The starting design is a 122-residue nanobody directed at the nascent polypeptide-associated complex protein of an unclassified Candidatus Micrarchaeota archaeon.

Target, possibly a single domain: MFGKIDPKQMASMMKQMGIKTDEIDAARVVIEKSDGSKIVVENPQVQAIDMRGQKSFQVSGDSHDEAAGEGALSKGEKSDAEIIMEECNCTLQEAEAALEKTKGDLAEAILSLKGD

Starting nanobody: QWQLVESGGGLVQAGGSLRLSCTASGFTGGIIVMGWYRQTAGNEREWVAAIASDGFTRYADSVKGRFTISRDNAKNTVYLQMNSLKPEDTAVYYCAAFTFGLSPSQPFEPYWGQGTPVTVSS

Modelled complex:
């Protein structure tokens, strides 16, 4: 059987040890790895721990992986820039410039590179 | 599965010394504090000493200067060196380990050993 100690006595001991905890009400936790990919925990349980200035976080819940960065692609799909490169026989830089110039409009970007 | 295995209790004359040990194993979460409590018949468990994972220690006033808590991280073992023992130190000594709990209302979870009896005779 666990714990025949007064909860107040346990809390007092932890305070004497300089250990504080706080719950963080978070919608999600995102761990961005060094390669830019992410581990995401939706609706997590998050506890902040402060041990005499040494801070850490305990995160629990179901996680999933997300691909790196903005514009990251599903496996097997071509980017708009790749489509333009194939259609227009241009460099990646030319395709990206055309997309930026036409504010992401694929059809306009292709037309702009084929005109002239 | 977790275990706390205690040893080192026994019978000793007043003024004598004992060294208790407690080895922790099988904890899936991190242990943040280990310590010792003691209990006499008909009373609540009384805190004796604690050591945090970073080596920080604290003691109950009744044992300060006589007892020393220490940790061997390689063996995952905590020791209580009890010197200048008095008959009033007679009790069952319990190793305790504390992990983080699952809720703000119970932020710490205690785990207990089986207890080791210490008797200090006059």
């Amino acid at each position: 059987m666990f714990g025949k100690i007064d909860p107040k006595q346990m809390a007092s001991m932890m305070k004497q040890m300089g250990i504080k905890t706080d719950e963080i009400d978070a919608a999600r936790v995102v761990i961005e790895k060094s390669d830019g990919s992410k581990i995401v925990v939706e609706n997590p349980q998050v506890q902040a721990i402060d041990m005499r200035g040494q801070k850490s976080f305990q995160v629990s819940g179901d996680s999933h992986d997300e691909a790196a960065g903005e514009g990251a692609l599903s496996k097997g799909e071509k980017s708009d820039a790749e489509i333009i490169m194939e259609e227009c026989n241009c460099t990646l830089q030319e395709a990206e410039a055309a997309l930026e110039k036409t504010k992401g409009d694929l059809a306009e970007a292709i037309l702009s590179l084929k005109g002239d | 599965q977790w275990q706390l295995v205690e040893s080192g209790g026994g019978l000793v004359q007043a003024g004598g010394s004992l060294r208790l040990s407690c080895t922790a194993s099988g904890f899936t979460g991190g242990i943040i504090v280990m310590g010792w409590y003691r209990q006499t018949a008909g009373n609540e468990r009384e805190w004796v000493a604690a050591i945090a994972s970073d080596g920080f220690t604290r003691y109950a006033d009744s044992v300060k200067g006589r007892f020393t808590i220490s940790r061997d991280n390689a063996k995952n073992t905590v020791y209580l060196q009890m010197n200048s023992l008095k008959p009033e130190d007679t009790a069952v000594y319990y190793c305790a380990a504390f992990t983080f709990g699952l809720s703000p209302s119970q932020p710490f979870e205690p785990y207990w050993g089986q207890g080791t009896p210490v008797t200090v005779s006059s």

Numbering runs sequentially along each chain, without an antibody scheme. All structures and effects of sequence changes are computed rather than measured.

The binder's Val33, Trp47, Ala50, Phe56, Phe98 and Phe108 gather around a helical patch of target methionines: Met10, Met13, Met14 and Met17. In CDR3, Phe100 rests on the target's strands, while Asp54 in CDR2 forms a salt bridge with target Arg52.

In the L102R variant, predicted recognition of the target is intact. Binder Leu102 only grazes target Gln45, and arginine finds no lasting partner, so there seems little to lose here. The starting design is kept.

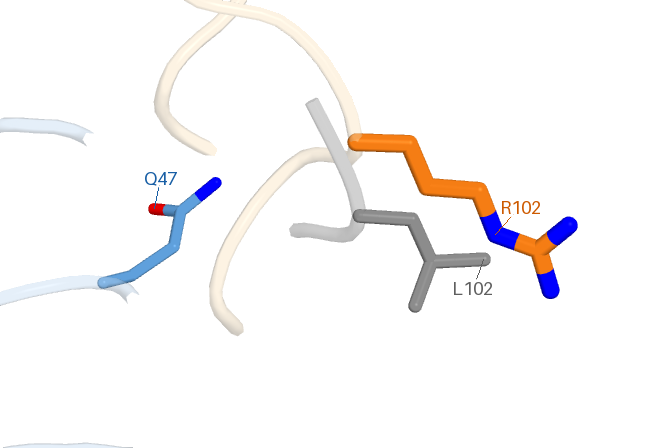
L102R near target Gln47, with the old side chain gray, the new one orange and target residues blue. Throughout, dashed lines are the polar contacts of just the one model drawn; some don't hold up in repeat predictions, and the text doesn't count them.

The D54H/R58L/L102H variant's predicted grip is looser than before. Binder His54 still lies against target Met51 but lacks the salt bridge to Arg52. Binder Leu58 keeps the old neighbours, and His102 makes no stable contact. Losing the charge pair is a plausible cause, though it is not tested alone.

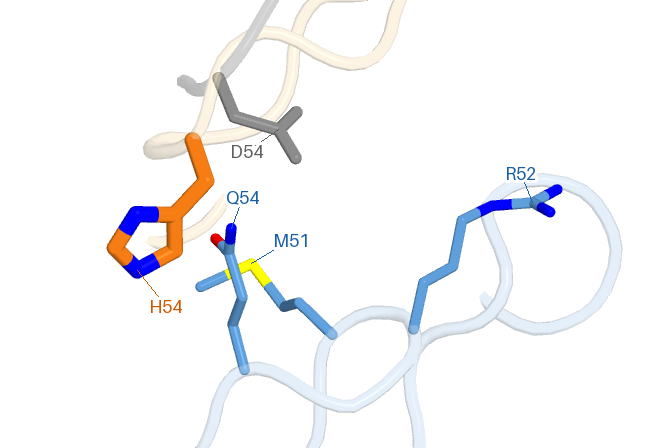
D54H beside target Met51, Arg52 and Gln54.

Relative to the best design so far, V33I/F56M/L102H/Y111F is predicted to make a far poorer binder. The nanobody cannot be placed reliably, so there are no new contacts to read. Binder Val33 and Phe56 both covered target methionines, and reshaping them may spoil that fit.

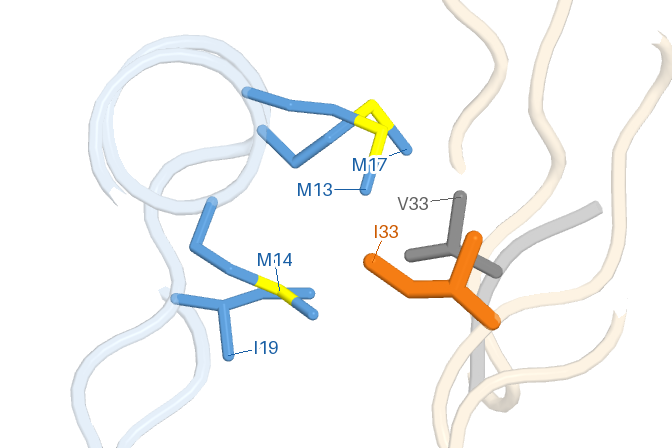
V33I with target Met13, Met14, Met17 and Ile19.

With P104Y, modelled recognition is about the same. Binder Pro104 rests on target Glu23, and the larger tyrosine reaches Asp22 as well. A neutral ring apparently gains little from these acidic neighbours, and the change is dropped.

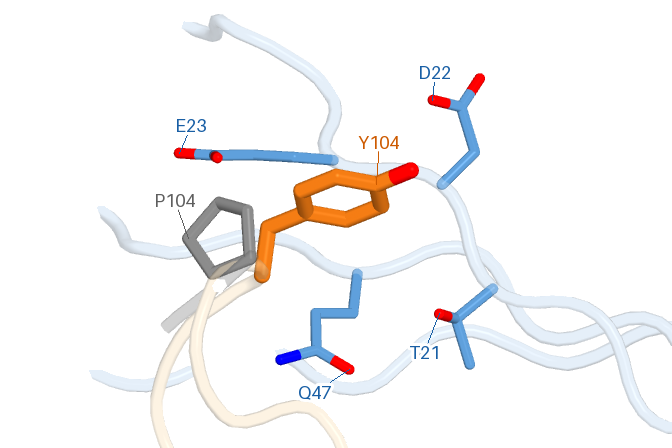
P104Y near target Thr21, Asp22, Glu23 and Gln47.

The R58E variant's computed grip is no tighter or looser. Binder residue 58 leaves target Gln16 but stays against Met17. Tolerance of a charge reversal suggests that the positive charge matters little here, though the design retains arginine.

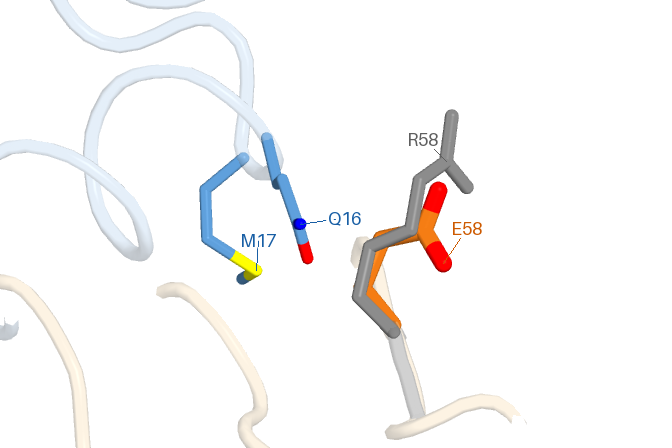
R58E beside target Gln16 and Met17.

Against the best design so far, still the starting one, D54N/R58K/F108W gives a poorer predicted binder. Binder Asn54 trades the salt bridge for a hydrogen bond to the backbone of target Met51. Binder Lys58 loses target Met17, and Trp108 loses target Ile19. Removing Asp54's charge again accompanies a decline, but the bulkier ring could also contribute.

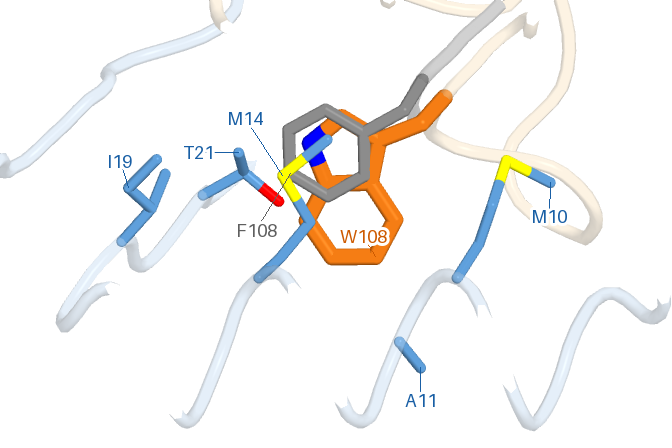
F108W among target Met10, Ala11, Met14, Ile19 and Thr21.

In the S103N variant, recognition is expected to hold steady. Both small polar side chains merely brush target Gln47. A hydrogen bond appears between binder Glu44 and target Gln9 without evident benefit, and serine stays.

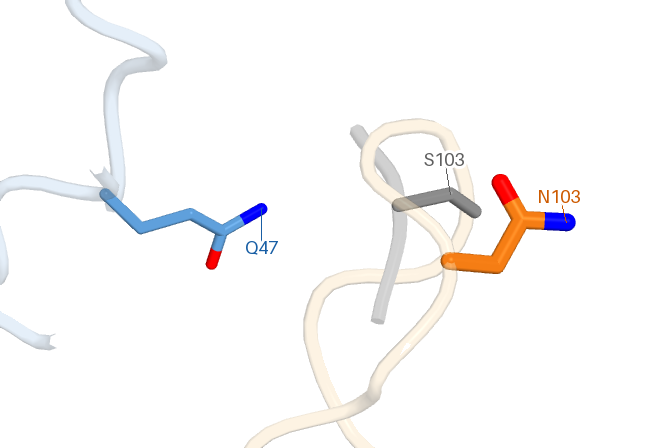
S103N near target Gln47.

The Y111F variant's predicted grip is essentially unchanged. Neither ring engages the target consistently, which probably explains why the hydroxyl is dispensable. The change is not carried forward.

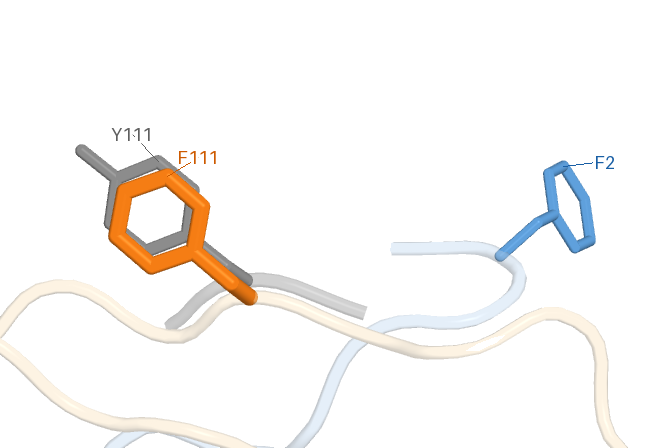
Y111F with target Phe2.

Relative to the best design so far, G29R/P104R/P110G makes a better predicted binder. Binder Arg104 adds a salt bridge to target Glu23, which proline only leaned on. Binder Gly110 exchanges proline's contact with target Met10 for a backbone-to-backbone hydrogen bond with Ile5; glycine's flexibility and free amide hydrogen may permit this pairing. Binder Arg29 just skims target Gln58, while Glu109 gains a salt bridge to target Lys4. The contributions cannot be separated, and all three changes are kept.

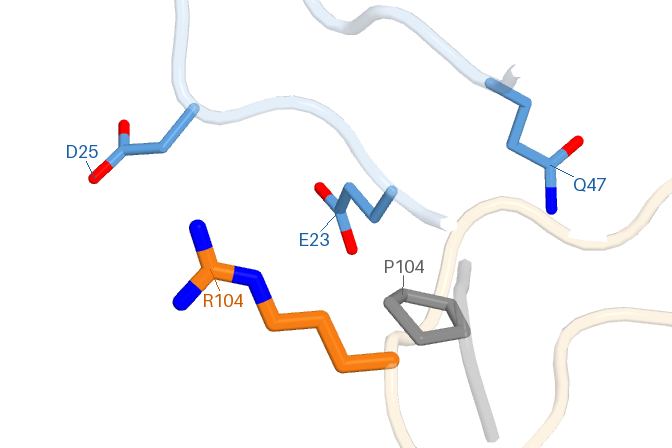
P104R beside target Glu23, Asp25 and Gln47.

In the I32L/F98Y/F100L/L102R variant, predicted recognition is better. Binder Leu32 and Tyr98 retain their predecessors' hydrophobic partners. Binder Leu100 touches target Thr21 and Gln47 in addition to Ile49 and Gln58, so a branched side chain may suit these strands better than a flat ring. Binder Arg102 makes a backbone hydrogen bond to target Gln45, and Arg29 now bonds to target Gln47. L102R was neutral alone, so any benefit from it presumably depends on its surroundings. All four changes go forward.

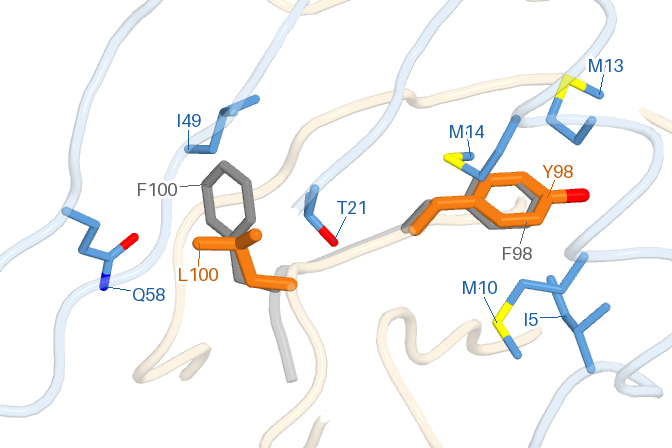
F98Y and F100L with target Ile5, Met10, Met13, Met14, Thr21, Ile49 and Gln58.

The L32I/Y98F/R104P variant's modelled grip is looser. Binder Ile32 loses target Met51 and only grazes Met14 and Ile19, while binder Phe98 keeps the tyrosine's packing partners. Binder Arg104 had by now settled into a hydrogen bond with the backbone of target Glu23 and a salt bridge with Asp25, and proline can make neither. The contacts point toward positions 32 and 104 without distinguishing them, and the reversions are discarded.

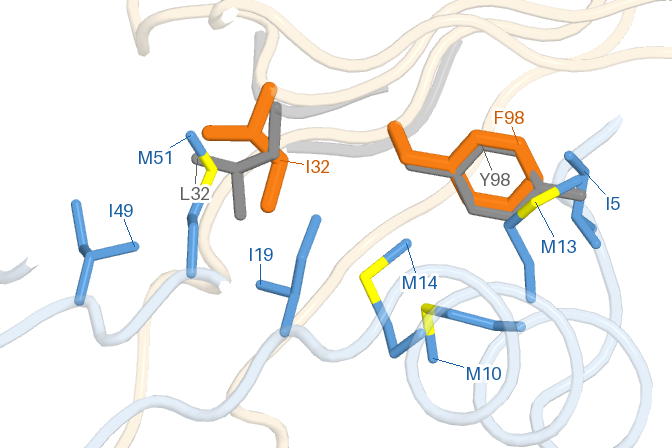
Y98F and L32I with target Ile5, Met10, Met13, Met14, Ile19, Ile49 and Met51.

Compared with the best design so far, L32F/F56V/Y111W yields a far poorer predicted binder. Binder Phe32 shifts from target Met51 toward Met14 and Ile49, and the shorter Val56 no longer reaches target Met17. Binder Val33 also loses target Met14 and Met17, and Arg58 comes near the like charge of target Arg52. Binder Trp111 rests on target Lys4 as tyrosine did. Disturbed packing around the methionines seems the likeliest explanation.

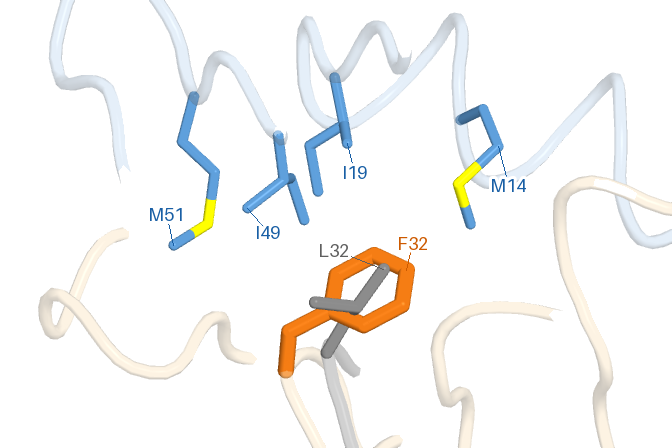
L32F among target Met14, Ile19, Ile49 and Met51.

With L100V, computed recognition is intact. Valine gives up target Thr21 but still covers Gln47, Ile49 and Gln58. Binder Arg29 and Gly101 lose their hydrogen bonds to target Gln47, perhaps offset by a new backbone bond from binder Gly30 to target Gln58. Leucine is retained.

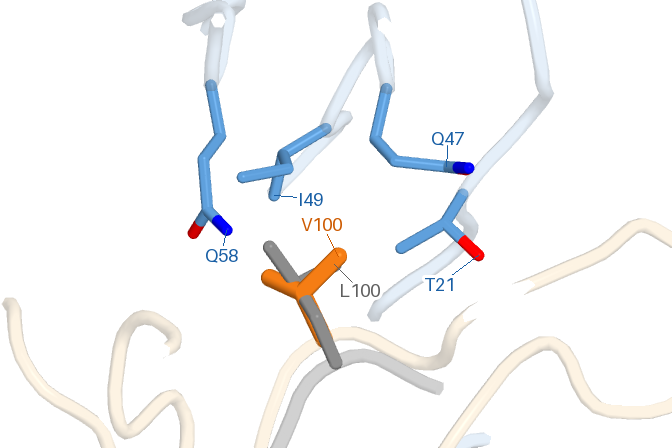
L100V against target Thr21, Gln47, Ile49 and Gln58.

The G30P variant's predicted grip is tighter than before. Binder Gly30 hardly met target Gln58, whereas proline's ring sits against it and may also stiffen CDR1 in a useful shape. Elsewhere, binder Trp2 meets target Met1, and Tyr37 hydrogen-bonds to target Gln9. Here the gain belongs to a single change, which is kept.

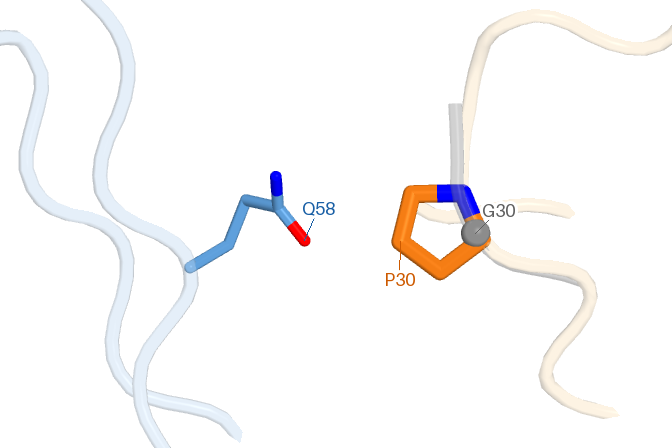
G30P beside target Gln58.

Relative to the best design so far, G101L/R102L/S103K/P107Y is predicted to bind far more weakly. Binder Leu101 preserves the backbone hydrogen bond to target Gln47, but Leu102 loses the one to target Gln45. Binder Lys103 and Tyr107 lack even their predecessors' light contacts, and Arg104 loses its packing on target Glu23 and salt bridge to Asp25. Together, the changes probably unseat this stretch of CDR3.

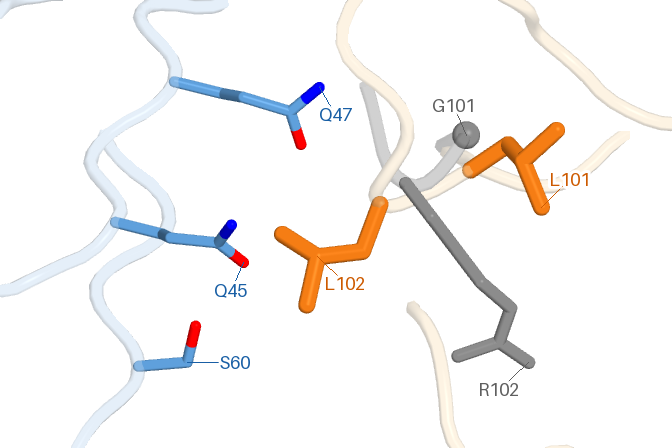
R102L and G101L near target Gln45, Gln47 and Ser60.

In the I51M variant, predicted recognition is much the same. Either side chain only skims target Met17, suggesting a peripheral position, and isoleucine stays.

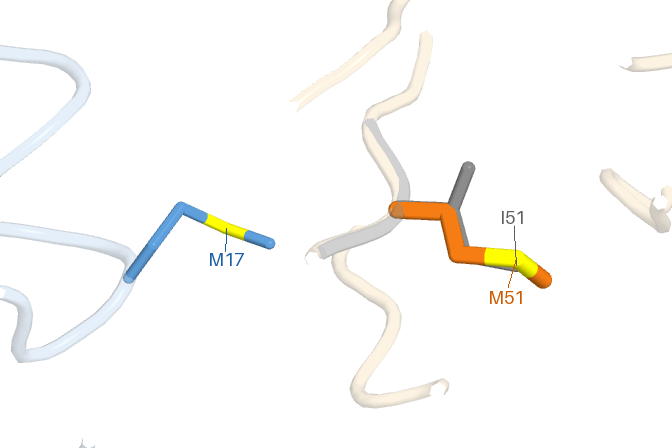
I51M near target Met17.

The best design overall carries G29R/G30P/I32L/F98Y/F100L/L102R/P104R/P110G. It is predicted to bind far better than the starting nanobody, with a confidently modelled interface.

Final nanobody: QWQLVESGGGLVQAGGSLRLSCTASGFTRPILVMGWYRQTAGNEREWVAAIASDGFTRYADSVKGRFTISRDNAKNTVYLQMNSLKPEDTAVYYCAAYTLGRSRSQPFEGYWGQGTPVTVSS

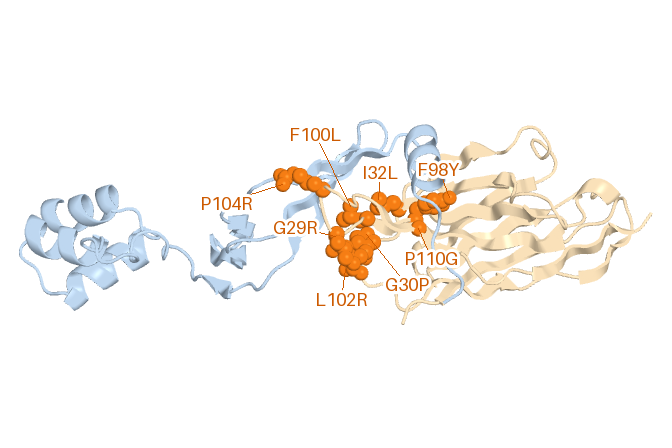
The final complex, with the target pale blue, the binder pale orange and side chains that differ from the start as orange spheres.

The predictions favor a binder that covers the target's methionine-rich helix with hydrophobic side chains: small ones at Val33 and Ala50, and aromatic ones at Tyr37, Trp47, Phe56, Tyr98 and Phe108. Over the target's strands, they favor leucine at binder position 32, leucine or valine at 100, and proline at 30. Around this core, binder Asp54 and Arg104 supply complementary charges for target Arg52 and the acidic Glu23 and Asp25, respectively. Backbone hydrogen bonds from binder Gly101, Arg102, Gly110 and Trp112 complete the fit.

Binder positions 51, 58, 103 and 111 tolerate the single changes tried. The predictions discourage removing the charge at 54, shrinking Phe56 while enlarging residue 32 or 33, and rebuilding the middle of CDR3 all at once. Because these warnings come from combined changes, they apply most firmly to those combinations.